# Side-chain variants of a minibinder against a DUF3757 domain-containing protein

The starting design is an 88-residue, three-helix minibinder whose second and third helices rest against strands and loops of the target, a DUF3757 domain-containing protein. All structures and binding effects described here are computed rather than measured.

Target sequence: MKSALLAGVLAMVSLMDSTHAATSTCPPIQDIKQTEMANGGYRYEASYPDGRTWVGANLQATASYLTDSTFHDARYDATDQSVTCTYKGPMNNDASFSVRLKPVLDWNLLPIGDWKGTYCEAMEVAKCSFTHR

Starting design: MTQVEKNIALYKERGEKLLEIYEKIPESDFTKEQIKKFEHIYSDHDLLLDMLKAGEVKDKKSQKMFFKRLEEMYKSMKSVIENVLKNN

A model of the two together, with the target as the first chain:
């Protein structure tokens, strides 16, 4: 696999010499793609601007889990430097899946969001924005 | 080392050995479908191991389900390799 793309840092990067990406969020659900695994269940993927991929799986998922779910929460785990995004269906946990990105270095919450420490539960991914290096 | 950690190590080692064999077989000995099948299953197998290693699968029932699936994936990958070697 190639196409190591560095496009996100065009133009006037010198003014943002601190390499402060704008805001980063969990992927909006419409950006998540599902692929059926060989023995059932689904793999979930979404592109990240630096060429990495949010990835997760649910062995018991059906195709409708993606269409029936909405963003539920984000969690940062300092131990493995990862952000995990969880999406849940309207009927409690019937349709649930997560995707994870790592490493997320120098993670910081955005104060105007809904972060409580390293956990953020909100209706919209924008409410769980963070920065990282 | 916990039993979960031992099982993770087992499937990691078995998967790596199959990948090593896969990489040594000339690409021309595979059909396109065999390549896609092996690589698809290997990628999913690796993902499940990474989720277990990261602690994303906490309850014992779910862990058993993951290891059962890893066993099935291992057998499927091995079967692809065996069929390629038998026919070439």
């Amino acid at each position: 696999m190639k196409s190591a793309l560095l496009a996100g840092v065009l133009a006037m990067v010198s003014l943002m010499d601190s390499t402060h990406a704008a805001t980063s969020t969990c992927p909006p659900i419409q950006d998540i793609k599902q692929t059926e695994m060989a023995n059932g269940g689904y793999r979930y993927e979404a592109s990240y601007p630096d060429g990495r991929t949010w990835v997760g799986a649910n062995l018991q998922a059906t195709a409708s889990y993606l269409t029936d779910s909405t963003f539920h929460d984000a969690r940062y785990d300092a131990t493995d430097q990862s952000v995990t995004c969880t999406y849940k269906g309207p009927m409690n946990n019937d349709a649930s899946f997560s995707v994870r990105l790592k490493p997320v270095l120098d993670w910081n919450l955005l104060p105007i969001g809904d972060w409580k420490g390293t956990y953020c539960e909100a209706m919209e991914v924008a409410k769980c924005s963070f920065t990282h290096r | 080392m916990t039993q979960v950690e031992k099982n993770i190590a087992l499937y990691k080692e078995r998967g790596e050995k199959l990948l090593e064999i896969y990489e040594k077989i000339p690409e021309s000995d595979f059909t396109k479908e065999q390549i896609k099948k092996f690589e698809h299953i290997y990628s999913d197998h690796d993902l499940l191991l990474d989720m277990l290693k990261a602690g994303e699968v906490k309850d014992k029932k779910s862990q058993k389900m993951f290891f059962k699936r890893l066993e099935e994936m291992y057998k499927s990958m091995k079967s692809v390799i065996e069929n390629v070697l038998k026919n070439n």

On binder helix 2, L47 packs against target R43 and V55 to A57, while D44 forms a salt bridge with R43. Binder D50 and E56 pair with target K102 and R100, respectively. Binder L48, M65, F66 and R69 gather around target L59. This design is the first baseline, the best design so far, from which each variant is made.

## 1. D44W, D50F, A54M

Engagement of the target by the D44W/D50F/A54M variant is predicted to wane sharply. No reliable bound structure emerges. Aromatic rings cannot replace the salt bridges of binder D44 and D50 to target R43 and K102, a plausible cause.

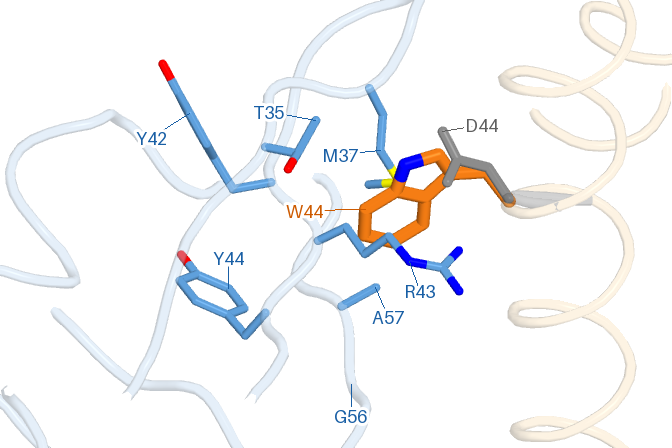
D44W overlaid on the baseline pose near target M37 and R43, with the old side chain gray, the new one orange and target residues blue. Only one of the repeated predictions is pictured each time, with dashes for its possible hydrogen bonds; the text goes by what most predictions agree on, which may be fewer bonds.

## 2. D44I, F66N

Should D44I and F66N be made, predicted recognition of the target deteriorates severely. The model finds no convincing placement. Isoleucine removes the charge facing target R43, and asparagine offers target L59 less nonpolar surface than phenylalanine does; either could matter.

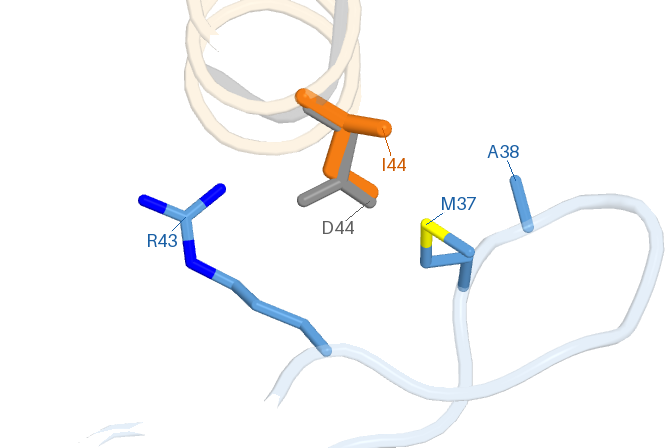
D44I overlaid on the baseline pose beside target M37, A38 and R43.

## 3. D50L, E56Y, F66L

In comparison to the baseline, the binder carrying D50L, E56Y and F66L shows a large loss of predicted affinity. Its binding mode is unresolved. Removing both acids that pair with target K102 and R100 may leave this basic patch poorly complemented.

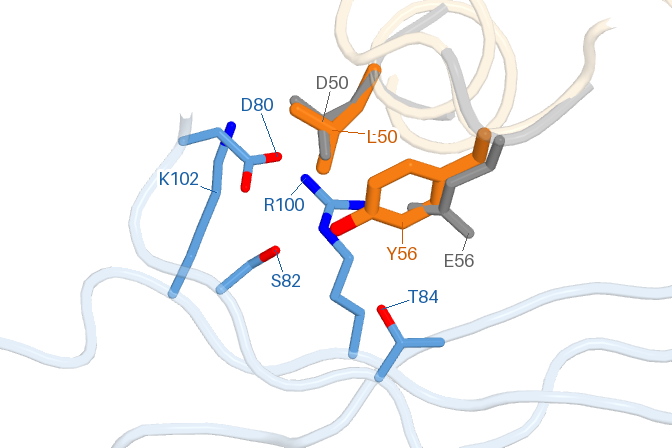
E56Y and D50L overlaid on the baseline pose near target R100 and K102.

## 4. S43R, L47F, L48Y, R69L

Together, S43R, L47F, L48Y and R69L greatly lower predicted affinity. No dependable pose results. Arginine replaces a serine that hydrogen-bonds to target R43, possibly causing repulsion, and two rings may crowd the space that binder L47 and L48 fill.

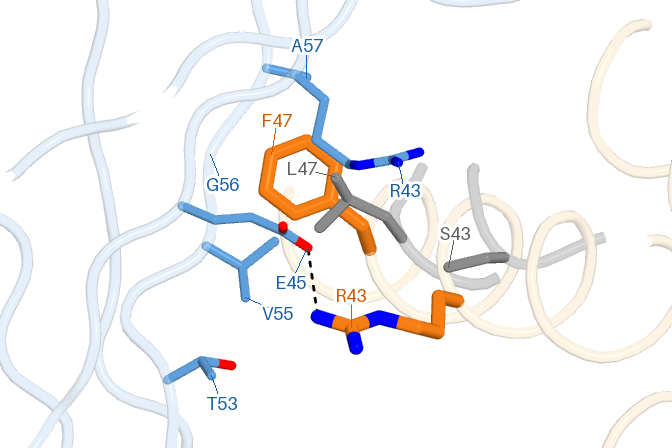
L47F and S43R beside target R43, E45 and V55 to A57.

## 5. E27D, M73N

Here E27D and M73N are examined, and predicted binding is enhanced. Neither original residue holds a steady contact. Binder D27 now packs on target M1 and K2 and forms a salt bridge with K2, while binder N73 hydrogen-bonds to target N39. Binder H40 also engages target E36 to A38, although the bridge from binder D50 to target K102 lapses. Short polar side chains appear to suit both edges of the site, and both mutations enter the baseline.

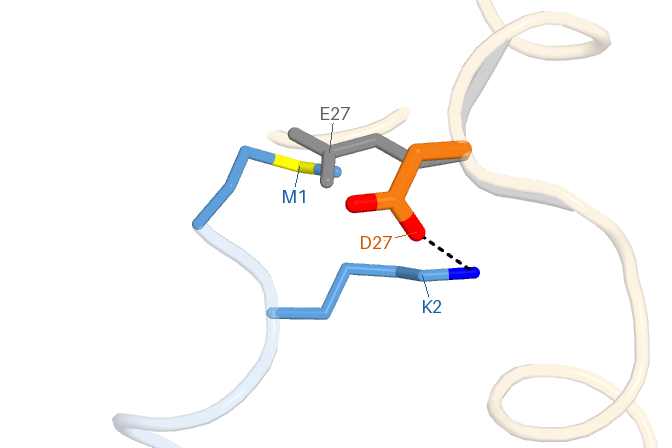
E27D beside target M1 and K2, with the earlier binder overlaid on the variant's pose.

## 6. L48R, F66Y, N73I

Under L48R, F66Y and N73I, the interface is expected to become much weaker. The binder cannot be placed reliably. A charge and a hydroxyl enter the nonpolar cluster around target L59, and isoleucine's side chain cannot hydrogen-bond to target N39. Any of these may contribute.

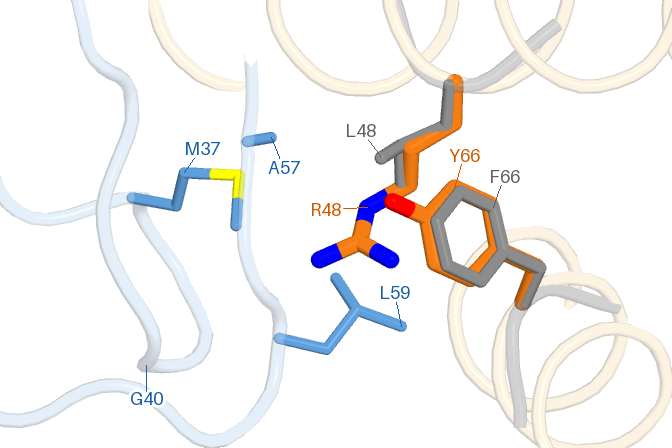
F66Y and L48R overlaid on the baseline pose around target L59.

## 7. Y22E, F38Y, M51V, R69L

Engagement by the Y22E/F38Y/M51V/R69L variant wanes in the prediction. Binder position 22 loses its packing and backbone hydrogen bond with target K2, and the shorter V51 only grazes target A57. Binder L69 still packs on target N39 and L59 but lacks arginine's hydrogen bonds, while Y38 stays out of contact. The cost cannot be assigned to one mutation.

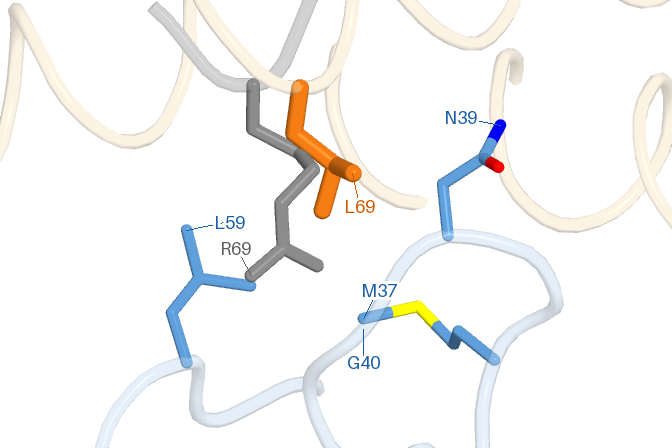
R69L beside target N39, G40 and L59.

## 8. L19Y, R69I

Should L19Y and R69I be made, modelled recognition deteriorates. Binder position 19 loses a marginal contact with target L6. Binder I69 keeps the packing on target N39 and L59 without hydrogen-bonding to the backbone of N39 and G40. A purely nonpolar side chain may suit this partly polar loop poorly, though L19Y could be responsible.

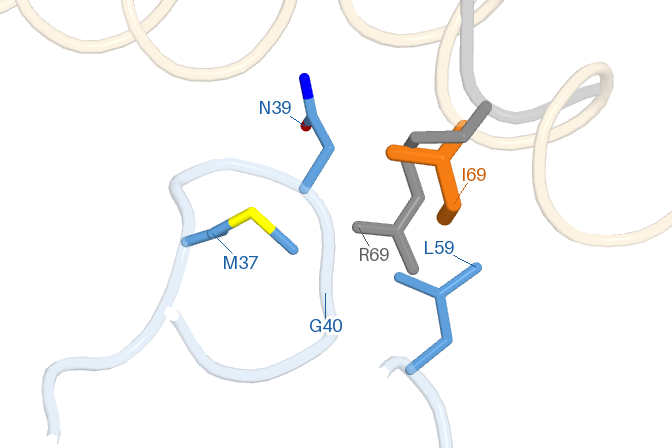
R69I beside target N39, G40 and L59.

## 9. E39L, L48E, N73S

Relative to the baseline, the binder carrying E39L, L48E and N73S shows a steep fall in predicted affinity. No credible complex forms. Binder E39 has only a faint contact with target K2 to lose, so a charge beside target L59, or a serine too short for target N39, seems a likelier cause.

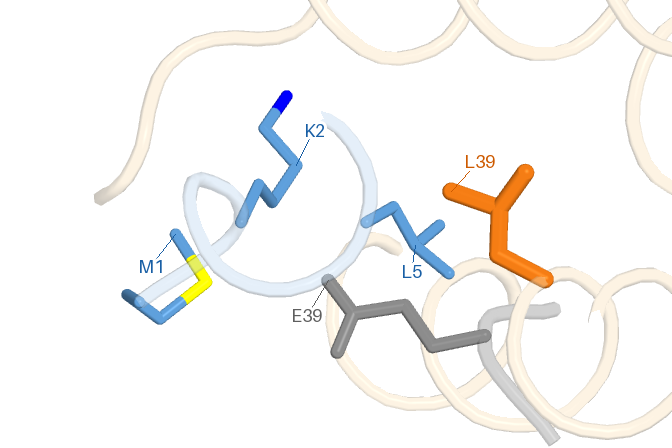
E39L overlaid on the baseline pose near target M1, K2 and L5.

## 10. I41V, L48K

I41V and L48K together lower computed affinity drastically. The bound arrangement is uncertain. Valine shortens the side chain resting on target A38, and lysine brings a charge toward target L59, where desolvating it would probably be costly.

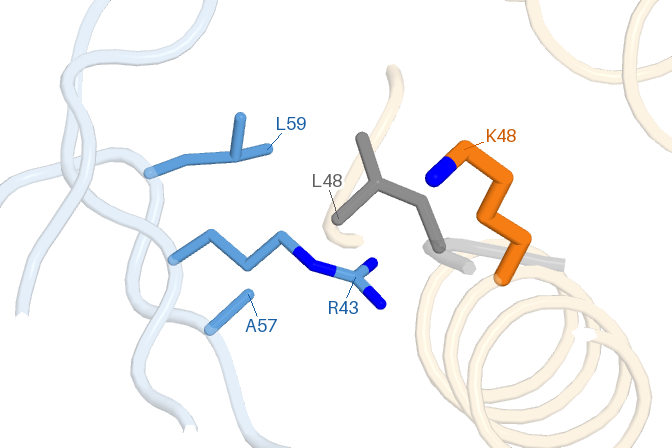
L48K near target R43, A57 and L59.

## 11. L48K, M65T, E72Y

Here L48K is examined with M65T and E72Y, and predicted binding is greatly diminished. Again no pose is trustworthy. The baseline's M65 packs on target Q60, and its E72 just brushes target N39. The recurrence with different companion mutations suggests that binder position 48 tolerates charge poorly.

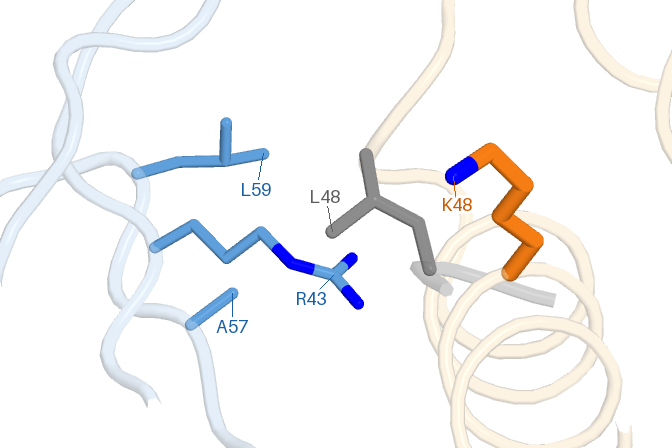
L48K with target A57, L59 and R43.

## 12. D27E, D29S, H45F, N73H

Under D27E, D29S, H45F and N73H, the modelled interface becomes weaker. Binder E27 touches target K2 without the salt bridge, and H73 packs on target A38 instead of hydrogen-bonding to N39. Binder positions 29 and 45 make no steady contact before or after. The result is consistent with D27 and N73 having the appropriate reach.

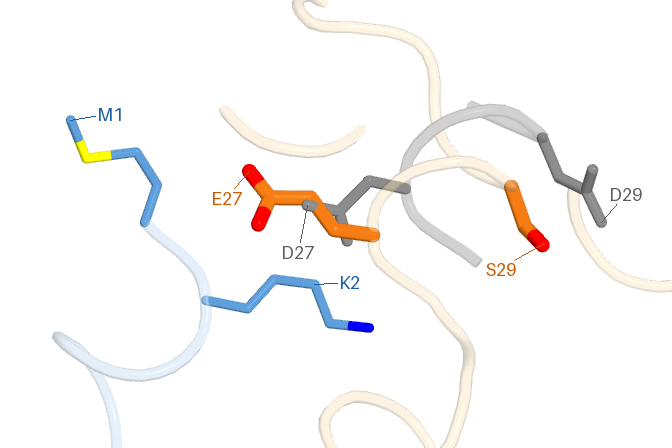
D27E and D29S, shown with target M1 and K2.

## 13. N7D, E23Q, L85K

Engagement by the N7D/E23Q/L85K variant is computed to wane substantially. Of the original residues, only binder E23 meets the target, lightly, at K2 and L6; none of the replacements does. The pose shifts, and binder H40 leaves target E36 to A38 for E45. The mutated residues' contacts do not explain so large an effect.

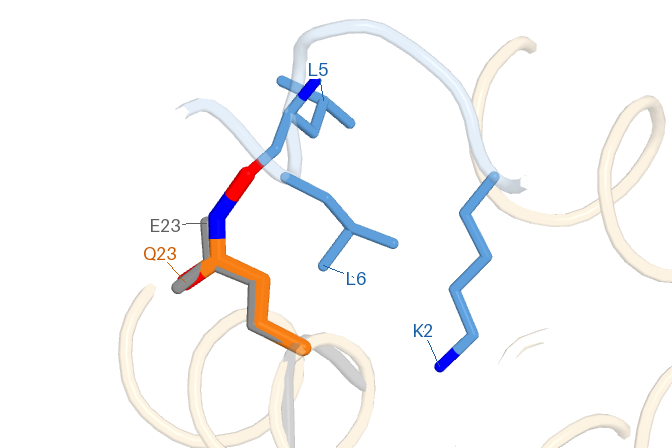
E23Q near target K2, L5 and L6, with the earlier binder overlaid on the variant's pose.

## 14. Y22Q, E23K, I35L, R69G

Should Y22Q, E23K, I35L and R69G be made, recognition is expected to deteriorate greatly. The binder shifts, and all four positions lose contact. The first three let go of the target's N-terminal segment, while glycine leaves no side chain for target N39 or L59 and may destabilize helix 3.

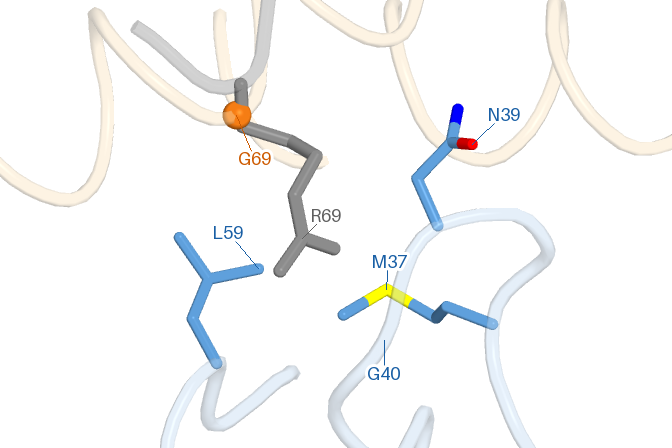
R69G opposite target N39, G40 and L59.

## 15. Y22D, D44N, L48I

Compared with the baseline, the binder carrying Y22D, D44N and L48I shows a loss of predicted affinity. Binder D22 does not hold target K2. Binder N44 has a hydrogen bond to target R43 in place of the salt bridge and loses the bond to the target A38 backbone, while I48 scarcely reaches target L59. Even conservative replacements thus thin the central contacts.

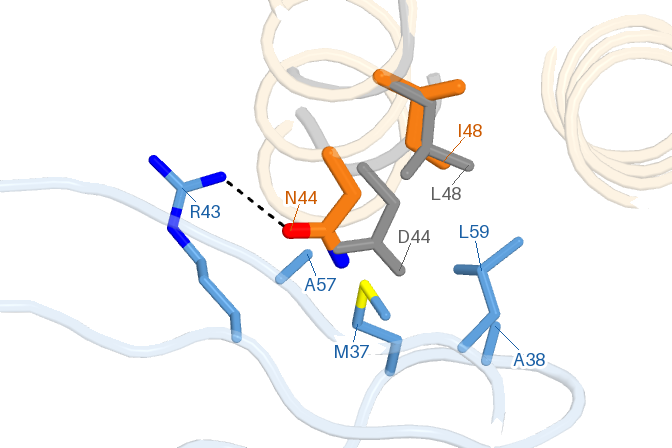
D44N and L48I near target M37, A38, R43 and L59.

## 16. E56Q, R69T, E72K

E56Q, R69T and E72K together raise predicted affinity. Binder Q56 hydrogen-bonds to target R100 instead of forming a salt bridge, and binder D50 now pairs with both R100 and K102. Binder T69 keeps only the packing on target L59, while K72 settles against target N39, which glutamate merely brushed. Arginine's hydrogen bonds at position 69 therefore seem dispensable in this combination. All three mutations are carried forward.

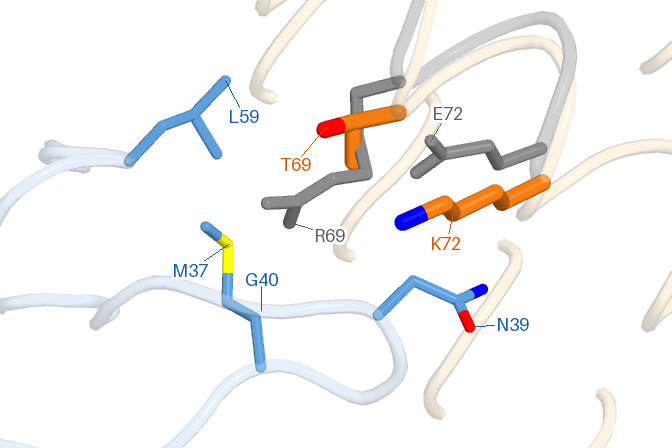
R69T and E72K beside target N39, G40 and L59.

## 17. E39L, L47M, M51V, K72L

Here E39L, L47M, M51V and K72L are examined, and modelled binding is strongly diminished. Binder L39 packs on target L6, M47 adds target E45 to its contacts, V51 meets target G56 instead of A57, and L72 stays on target N39. Binder S76 loses a hydrogen bond to N39, but the contacts hardly account for the size of the drop.

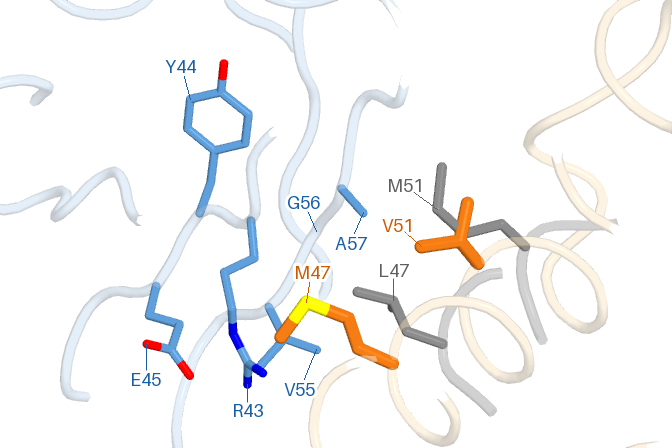
L47M and M51V against target R43, E45 and V55 to A57.

## 18. S43T, L47V, M65S, F66W

Under S43T, L47V, M65S and F66W, the interface is predicted to become stronger. Binder T43 packs on target R43 rather than hydrogen-bonding to it, and the smaller V47 keeps all of leucine's partners. Binder S65 largely withdraws from target L59 and Q60, while W66 spans target N58 and L59. Smaller residues may let the helices seat more closely and make room for tryptophan, though no mutation is isolated. All four are retained.

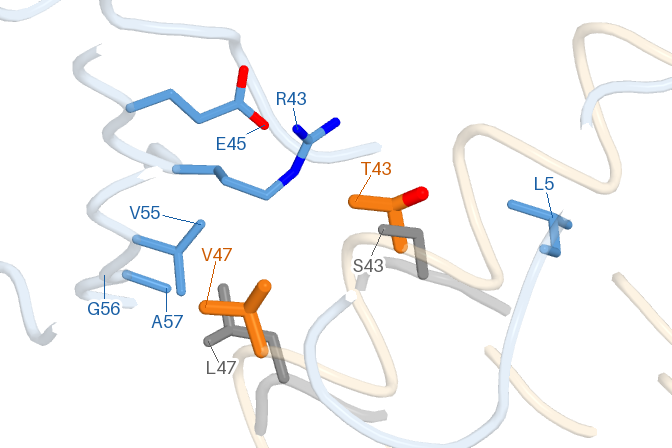
L47V and S43T beside target R43 and V55 to A57.

## The final design and what the target favors

Variant 18 is the best design overall, with a confidently modelled interface and far stronger predicted binding than the start. It carries E27D, S43T, L47V, E56Q, M65S, F66W, R69T, E72K and M73N.

Final design: MTQVEKNIALYKERGEKLLEIYEKIPDSDFTKEQIKKFEHIYTDHDVLLDMLKAGQVKDKKSQKSWFKTLEKNYKSMKSVIENVLKNN

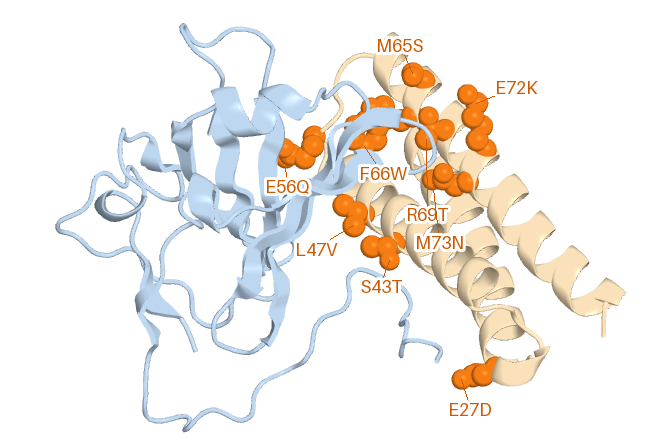
The final complex, with the target pale blue, the binder pale orange and side chains that differ from the start as orange spheres.

Because mutations come in groups, preferences at single positions remain inferences. At the center, the predictions favor aspartate at binder position 44 for target R43 and a compact aliphatic residue at 47 over target V55 to A57. They favor leucine at 48, which finally packs on target M37, and methionine at 51, against target G56 and R100. Binder W66 and T69 cover target L59.

At the edges, they favor binder D50 for target R100 and K102, binder Y22 and D27 for target K2, and binder K72 and N73 for target N39. They disfavor removing the acids at binder positions 44 and 50, placing a charge at 48, replacing the ring at 22 with a polar side chain, and shortening M51 to valine.